# Reading an antibody interface, change by change

The target was a bacterial restriction endonuclease domain-containing protein.

Target sequence: MEIAASIAPEICVEIISEGNTKKEMEIKKLLYLEAKAIEVWFCEESGTMRFFNQQGELKQSLLVPDFPKQVKR

Starting antibody Fv, with heavy (HC) and light (LC) chains each numbered sequentially: VH: QVQLPESGPRLVKPSETLSLTCSVSGESISTENRAWTWIRQHPGKGLEWIGNINQTGRTYYSPSLKTRLTISIDTSKNQFYLRLNSATAADTAVYYCARGLAIEFRGRLLFFTIDVWGQGTTVTVSS VL: DIVMTQSPLSLPVTPGEPASISCRSSQSLLSSEGLTNLDWYLQKPGQSPQLLIYLASLLDSGVPDRFSGSGSGTYFTLKISRVEAEDVGVYYCMQSVQLPITFGQGTKVEIK

A model of the two together, with the target as the first chain:
């Protein structure tokens, strides 16, 4: 099972591992947004955060603007 | 790059078991969000899904084959297998192993697509 | 089982011209999760099938943009804007919205 954690009903977070393909991550993003997530976050292996909403990729979360672009993993 | 060669006997006698091996290279068979898949194509016909297995051993089988069908996985050898008991001439086909990208939730397959195919191996069921 | 019906079954084409293949399903392919689980595959002569399009309209990596997919519900179309000689083969649609996974019967595209 995925380690998709819900921080709030509006935000779904995926922790990306080495085996994930771009296609499968795109599909997970579509699933979360269809399930009414406002934002989807990917935490890459490097600790780089990517944020998305219905319109596309965001430079920073609109719901949590202070969340860092880089985290420790 | 991921490769999926099929191997096994090319001639099977009626009533015997059809057995094939898919050897996965280029990726661990234990990778999450995969469905390791068997598909066949009868002579001059289209494609038929047989079934699949994931890294935990969870299987989905075609209902038309289910009573004769076993798909299994050996993560230490990076292989998965097809066994089809009580073979008949109707089982003559080209057999493909394939990698599915799959998303499962609570035992349900929410997404499935086949993005890598093996080369295929012809199995003939004949006396 | 969801029956997938392709039309035409044979499609002779002239290079440089557009081509269109349809696929009709006996039930809606819109999943409860809101995805349209419809794929297109091409099997070139003597080769294994290869993925072209997934989720009805998304091109797989490396697929030329002369290919496009569209449709929803029970009716789907694959289009080639300008056919090339390398596009010959048998095209299959596939649904994965419910088990058993099923394919269309195939459309053979060949140069006239």
């Amino acid at each position: 099972m995925e380690i998709a954690a819900s921080i709030a009903p509006e935000i779904c977070v995926e922790i990306i591992s080495e085996g994930n393909t771009k296609k499968e991550m795109e599909i997970k993003k579509l699933l979360y947004l269809e399930a009414k997530a406002i934002e989807v976050w990917f935490c890459e292996e490097s600790g780089t955060m990517r944020f998305f909403n219905q319109q596309g990729e965001l430079k920073q979360s609109l719901l949590v603007p202070d969340f860092p672009k880089q985290v420790k993993r | 790059q991921v490769q999926l060669p099929e191997s096994g006997p090319r001639l099977v006698k009626p009533s015997e078991t059809l057995s094939l091996t898919c050897s996965v290279s280029g990726e661990s068979i234990s990778t999450e969000n995969r469905a390791w898949t068997w598909i066949r194509q009868h002579p001059g016909k289209g494609l038929e899904w047989i079934g699949n297995i994931n890294q935990t051993g969870r299987t989905y089988y075609s209902p038309s084959l289910k009573t004769r069908l076993t798909i299994s996985i050996d993560t230490s050898k990076n292989q998965f297998y097809l066994r089809l008991n009580s073979a008949t001439a109707a089982d003559t086909a080209v057999y493909y192993c394939a990698r599915g990208l799959a998303i499962e939730f609570r035992g349900r397959l929410l997404f499935f697509t086949i993005d890598v195919w093996g080369q295929g191996t012809t199995v003939t069921v004949s006396s | 089982d969801i029956v997938m019906t392709q039309s035409p079954l044979s499609l002779p084409v002239t290079p440089g011209e557009p081509a269109s293949i349809s696929c009709r399903s006996s039930q809606s392919l819109l999943s409860s999760e809101g995805l349209t689980n419809l794929d297109w595959y091409l099997q070139k002569p003597g080769q294994s099938p290869q993925l072209l399009i997934y989720l009805a309209s998304l091109l797989d990596s490396g697929v030329p943009d002369r290919f496009s997919g569209s449709g929803s519900g029970t009716y789907f179309t694959l289009k080639i804007s300008r056919v090339e000689a390398e596009d010959v083969g048998v095209y299959y649609c596939m649904q994965s919205v419910q088990l058993p996974i099923t394919f269309g019967q195939g459309t053979k595209v060949e140069i006239k």

All structures and binding outcomes here were predicted by computer, not measured.

## 1. LC Leu58Phe

There was reason to expect that LC Leu58Phe left binding about the same. In CDR-L2, leucine had grazed target Leu30, and the larger ring packed against it without evident benefit. The starting antibody remained the parent sequence.

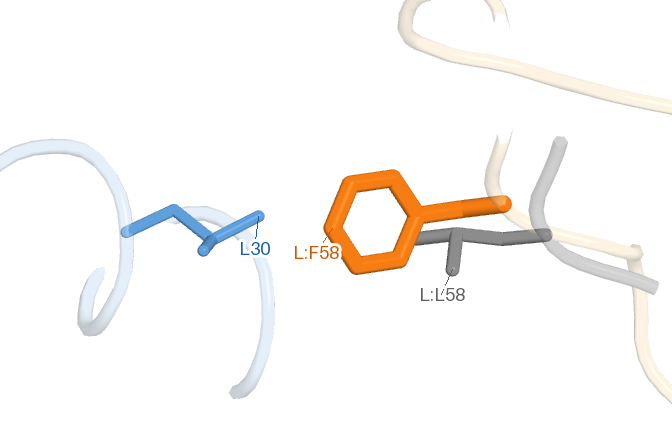
LC Leu58Phe beside target Leu30, with the old side chain gray, the new one orange and the target blue. Each close-up shows one of several predicted models, with close polar atoms joined by dashes; a bond that most other predictions lack is treated as absent in the text.

## 2. HC Phe111Leu / LC Glu33Asp

HC Phe111Leu / LC Glu33Asp raised predicted affinity, and this candidate became the parent sequence. HC position 111, in CDR-H3, moved from target Ile27 to Leu31, and LC position 33, in CDR-L1, from target Leu31 to Ala35. The whole antibody shifted, with HC Asn33 hydrogen-bonding to target Lys28 instead of Glu24. Neither change could be credited alone.

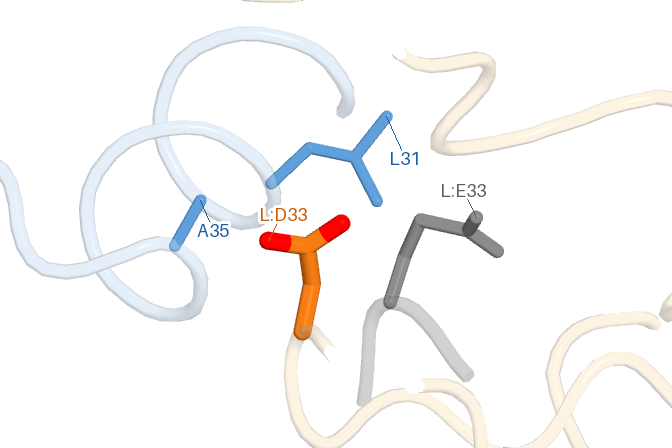
LC Glu33Asp with target Leu31 and Ala35.

## 3. HC Leu101Tyr / Ile103Thr

For HC Leu101Tyr / Ile103Thr, the computed verdict was a loss, so both were dropped. In CDR-H3, Leu101 had rested against target Glu24, and Ile103 against target Lys28 and Leu31. The candidate could not be placed reliably; crowding by tyrosine or threonine's smaller nonpolar surface may have been responsible.

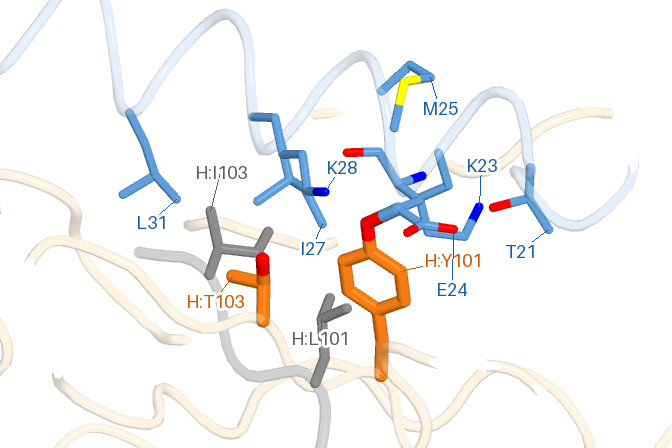
HC Leu101Tyr / Ile103Thr near target Glu24, Ile27, Lys28 and Leu31.

## 4. HC Arg108Ser / Leu110Glu / LC Tyr54Asp

HC Arg108Ser / Leu110Glu / LC Tyr54Asp was predicted to make a worse binder and was discarded. HC Arg108 had lacked a steady contact, but HC Leu110 had covered target Leu31 and Ala35, and the framework residue LC Tyr54 had met target Ile27. No dependable complex emerged, plausibly because carboxylates are costly to bury against nonpolar side chains.

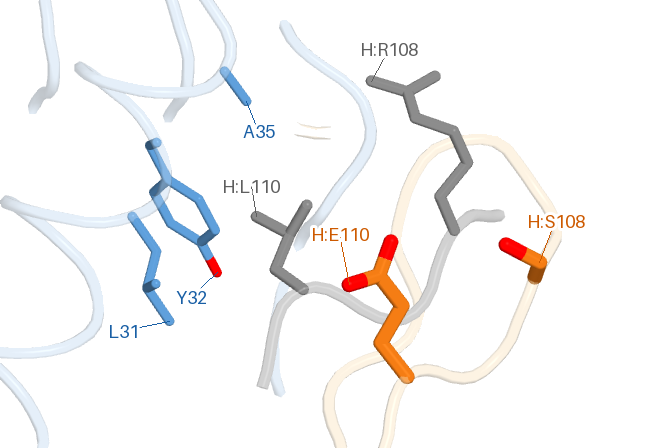
HC Leu110Glu / Arg108Ser overlaid on the parent pose, with target Leu31, Tyr32 and Ala35.

## 5. LC Leu55Ile

In terms of predicted binding, LC Leu55Ile improved on the parent sequence and was kept. This CDR-L2 leucine had only brushed target Leu30 and Leu31, whereas isoleucine, which branches nearer the backbone, packed against target Ile27. The antibody also shifted: HC Asn33 returned to target Glu24, and HC Arg34 regained a hydrogen bond to the backbone of target Gly19. Both packing and repositioning may have helped.

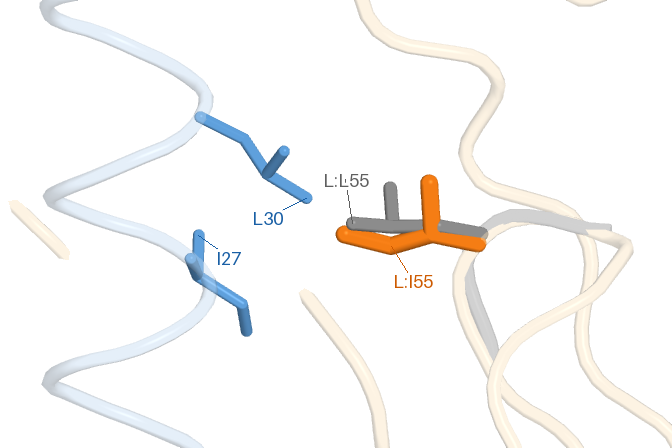
LC Leu55Ile with target Ile27 and Leu30, the old binder overlaid on the new pose.

## 6. HC Asn33Tyr / Phe105Met

Given HC Asn33Tyr / Phe105Met, the model expected greatly diminished binding, and the parent sequence stood. HC Asn33, in CDR-H1, had hydrogen-bonded to target Glu24, while HC Phe105 had lain against target Leu31, Tyr32 and Ala35. The new arrangement was uncertain, but losing either the compact amide or the flat ring could have hurt.

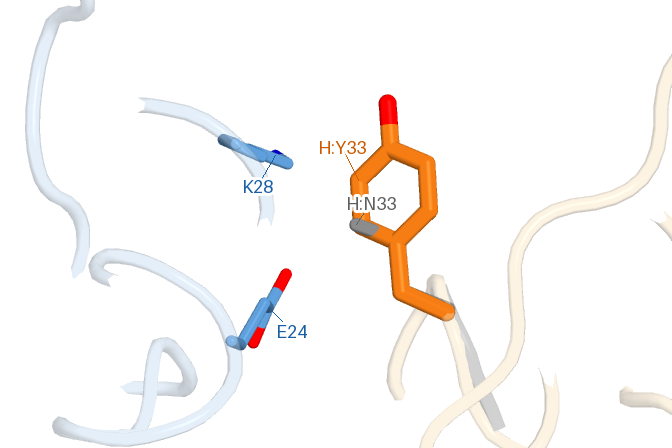
HC Asn33Tyr overlaid on the parent pose, with target Glu24 and Lys28.

## 7. LC Thr36Ile / Ile55Leu / Ser57Lys / Leu58Tyr

There was reason to expect weaker binding from LC Thr36Ile / Ile55Leu / Ser57Lys / Leu58Tyr, which was not kept. LC Lys57 formed a salt bridge and LC Tyr58 a hydrogen bond with target Glu34, while LC position 36 still had no steady partner. However, LC position 55 left target Ile27 for Leu31, the antibody moved, and HC Arg34 lost its bond to target Gly19. The new polar contacts apparently did not compensate.

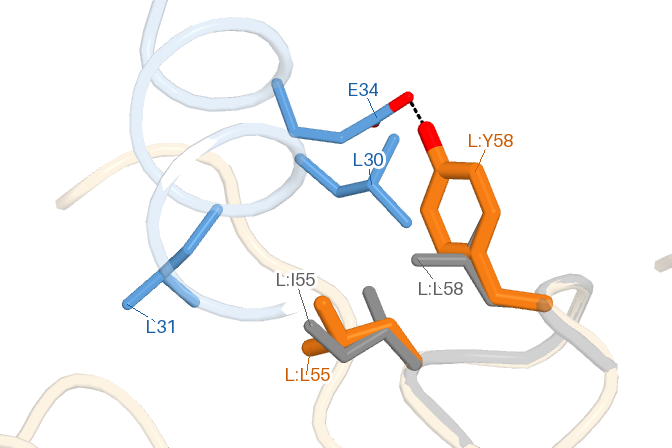
LC Leu58Tyr / Ile55Leu with target Leu30, Leu31 and Glu34, the old binder overlaid on the new pose.

## 8. HC Thr113Gly

HC Thr113Gly kept predicted affinity essentially unchanged and was not adopted. Removing this CDR-H3 side chain ended a glancing contact with target Lys23, and LC Asp60 stopped packing against that lysine. Neither contact seemed important.

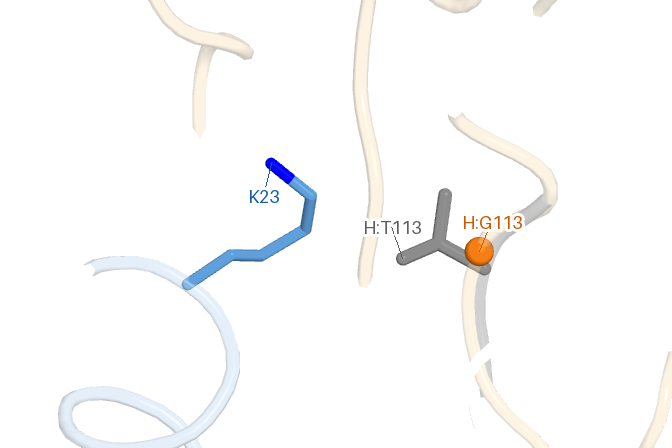
HC Thr113Gly beside target Lys23.

## 9. HC Glu104Phe / Thr113Gly / Ile114Met / LC Asp33Glu

For HC Glu104Phe / Thr113Gly / Ile114Met / LC Asp33Glu, the computed verdict was a gain, and all four were carried forward. The backbone of HC Gly113 now hydrogen-bonded to target Lys23, which HC Met114 also brushed, although HC Asp115 lost its salt bridge there. The longer LC Glu33 rested more fully on target Leu31, and HC position 104 stayed without a steady contact. Glycine alone had been neutral, so the gain presumably needed at least one companion change.

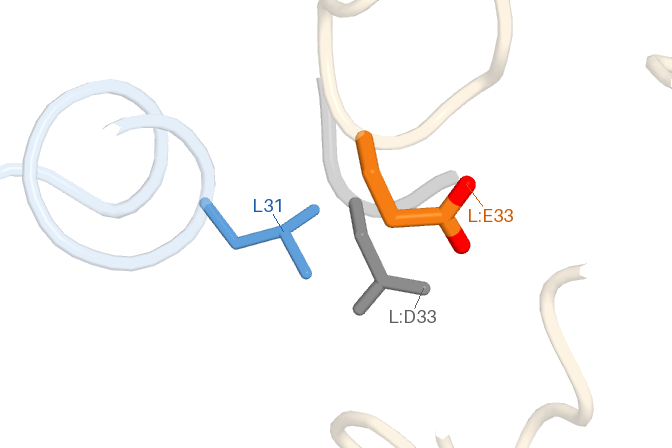
LC Asp33Glu beside target Leu31.

## 10. HC Asn33Pro / Leu101His / Ile103Tyr / LC Tyr54Phe

HC Asn33Pro / Leu101His / Ile103Tyr / LC Tyr54Phe was predicted to make a far worse binder and was dropped. Together, the old residues had contacted target Lys23, Glu24, Ile27, Lys28 and Leu31. No trustworthy placement was found. Proline cannot donate asparagine's hydrogen bond, and rings may have fitted poorly at HC positions 101 and 103, but these effects could not be separated.

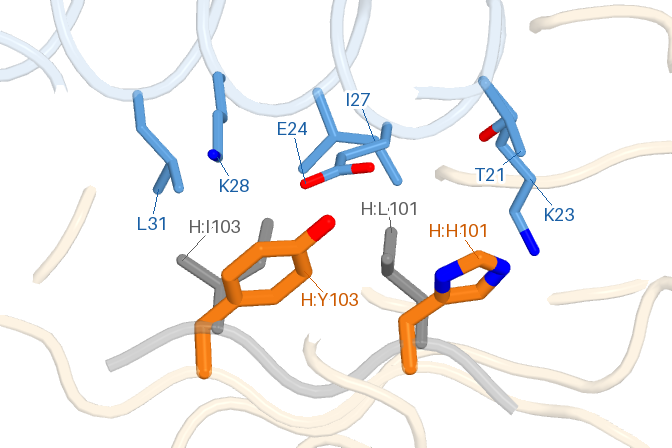
HC Ile103Tyr / Leu101His overlaid on the parent pose, near target Glu24, Ile27, Lys28 and Leu31.

## 11. HC Asn33Asp / LC Gly34Pro / Tyr54Phe

In terms of modelled binding, HC Asn33Asp / LC Gly34Pro / Tyr54Phe was a large step backward and was discarded. HC Asp33 gained a salt bridge to target Lys28, but replaced the hydrogen bond to target Glu24 with a close approach of like charges. LC Pro34 met target Leu31 as LC Glu33 lost it, while LC Phe54 preserved tyrosine's packing against target Lys23 and Ile27. Repulsion was a plausible cause, though not an isolated one.

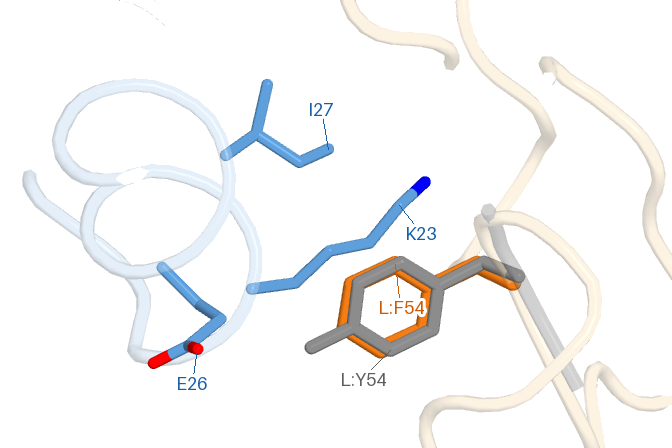
LC Tyr54Phe with target Lys23, Glu26 and Ile27.

## 12. HC Leu101Ile / Phe105Tyr / Gly113Asp

Given HC Leu101Ile / Phe105Tyr / Gly113Asp, the model expected much weaker binding, so the parent sequence stayed. HC Leu101 had contacted target Glu24 and Ile27, HC Phe105 the patch around target Tyr32, and HC Gly113 target Lys23. Without a reliable structure, altered branching, a buried hydroxyl and lost backbone freedom all remained possible explanations.

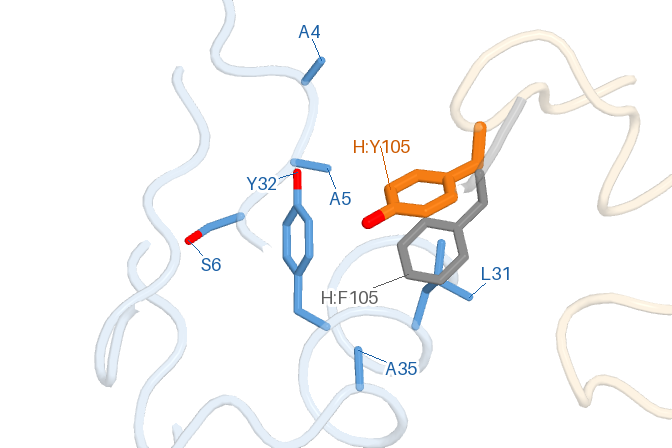
HC Phe105Tyr near target Leu31, Tyr32 and Ala35.

## 13. HC Asn54Thr / Leu111Phe / LC Ser57Lys

There was reason to expect stronger binding from HC Asn54Thr / Leu111Phe / LC Ser57Lys, which became the parent sequence. These positions, in CDR-H2, CDR-H3 and CDR-L2 respectively, had no steady hold on the target before or after. The contacts did not explain the gain.

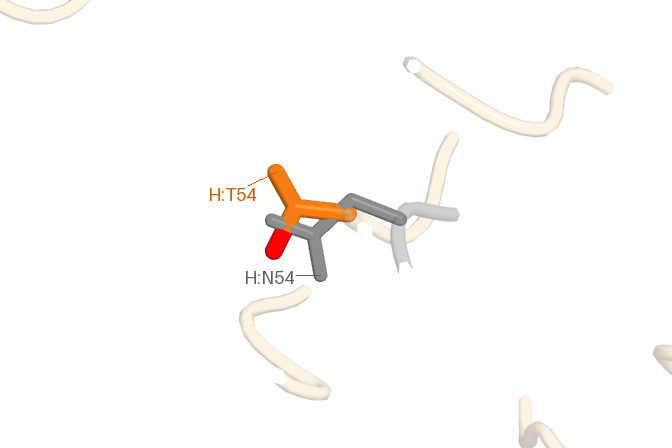
HC Asn54Thr, with no target residue near enough to draw.

## 14. LC Leu35Trp

LC Leu35Trp sharply lowered predicted affinity and was rejected. This CDR-L1 leucine had nestled against target Leu30, Leu31 and Glu34; tryptophan kept the last two but lost Leu30. Because the change came alone, it suggested that leucine's shape suited this site better than a bulky ring.

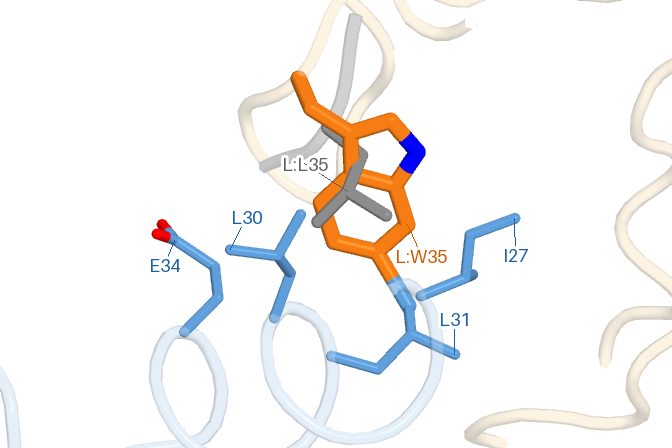
LC Leu35Trp with target Ile27, Leu30, Leu31 and Glu34.

## 15. HC Phe104Glu / Arg106Gly / LC Ile55Leu

For HC Phe104Glu / Arg106Gly / LC Ile55Leu, the computed verdict was neutral, and the parent sequence was retained. HC position 104 still had no steady partner, and HC position 106 traded packing against target Ala35 for faint contact with target Ala4 and Ser6. This time LC Leu55 held on to target Ile27, hinting that the contact mattered more than which isomer supplied it.

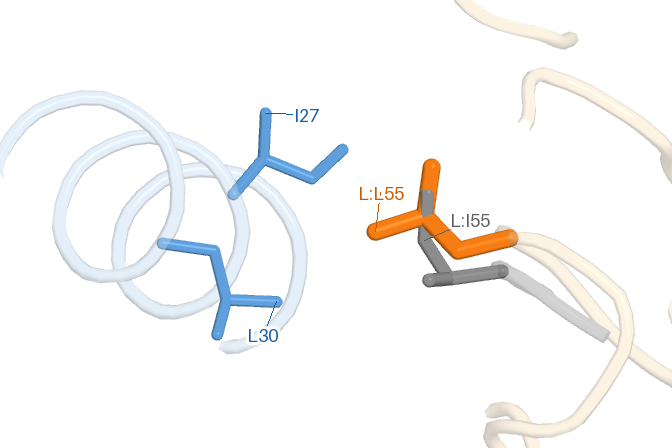
LC Ile55Leu with target Ile27 and Leu30.

## 16. LC Glu33Asp

LC Glu33Asp was predicted to be a roughly neutral change and was not kept. The shorter aspartate only skimmed target Leu31 and Glu34, so glutamate's packing against Leu31 appeared dispensable.

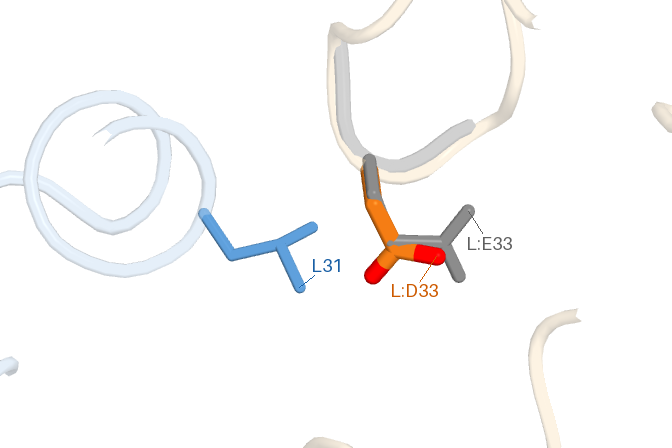
LC Glu33Asp beside target Leu31.

## The best design and the target's preferences

Candidate 13 was the best overall, with far better predicted binding than the start and a confidently modelled interface. Its net changes were HC Asn54Thr / Glu104Phe / Thr113Gly / Ile114Met and LC Leu55Ile / Ser57Lys.

Final sequence: VH: QVQLPESGPRLVKPSETLSLTCSVSGESISTENRAWTWIRQHPGKGLEWIGNITQTGRTYYSPSLKTRLTISIDTSKNQFYLRLNSATAADTAVYYCARGLAIFFRGRLLFFGMDVWGQGTTVTVSS VL: DIVMTQSPLSLPVTPGEPASISCRSSQSLLSSEGLTNLDWYLQKPGQSPQLLIYIAKLLDSGVPDRFSGSGSGTYFTLKISRVEAEDVGVYYCMQSVQLPITFGQGTKVEIK

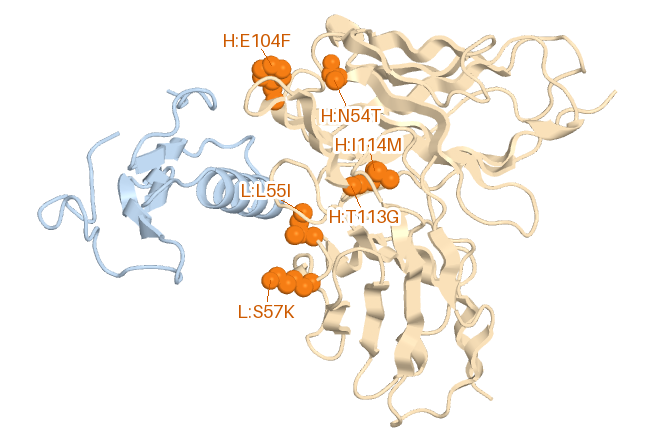
The final complex, with the target pale blue, the binder pale orange and side chains differing from the start as orange spheres.

The predictions favored close nonpolar coverage of the target's helical face at Ile27, Leu30, Leu31, Tyr32 and Ala35. Aliphatic side chains served at HC Ile103 and Leu110 and at LC Leu35 and Ile55, with aromatic rings at HC Phe105, HC Phe112 and LC Tyr54.

At the polar end, they favored a neutral hydrogen-bond donor, HC Asn33, and a positive charge, HC Arg34, facing target Glu24, with HC Leu101 packed alongside. Hydrogen bonds also joined HC Arg34 to the backbone of target Gly19, and the HC Gly113 backbone to target Lys23.

The clearest thing to avoid was tryptophan at LC position 35. Less certainly, because the changes came in groups, the predictions disfavored replacing HC Asn33, Leu101, Ile103 or Phe105, putting acids against the nonpolar face, and gaining contacts with target Glu34 at the expense of those with Ile27 and Gly19.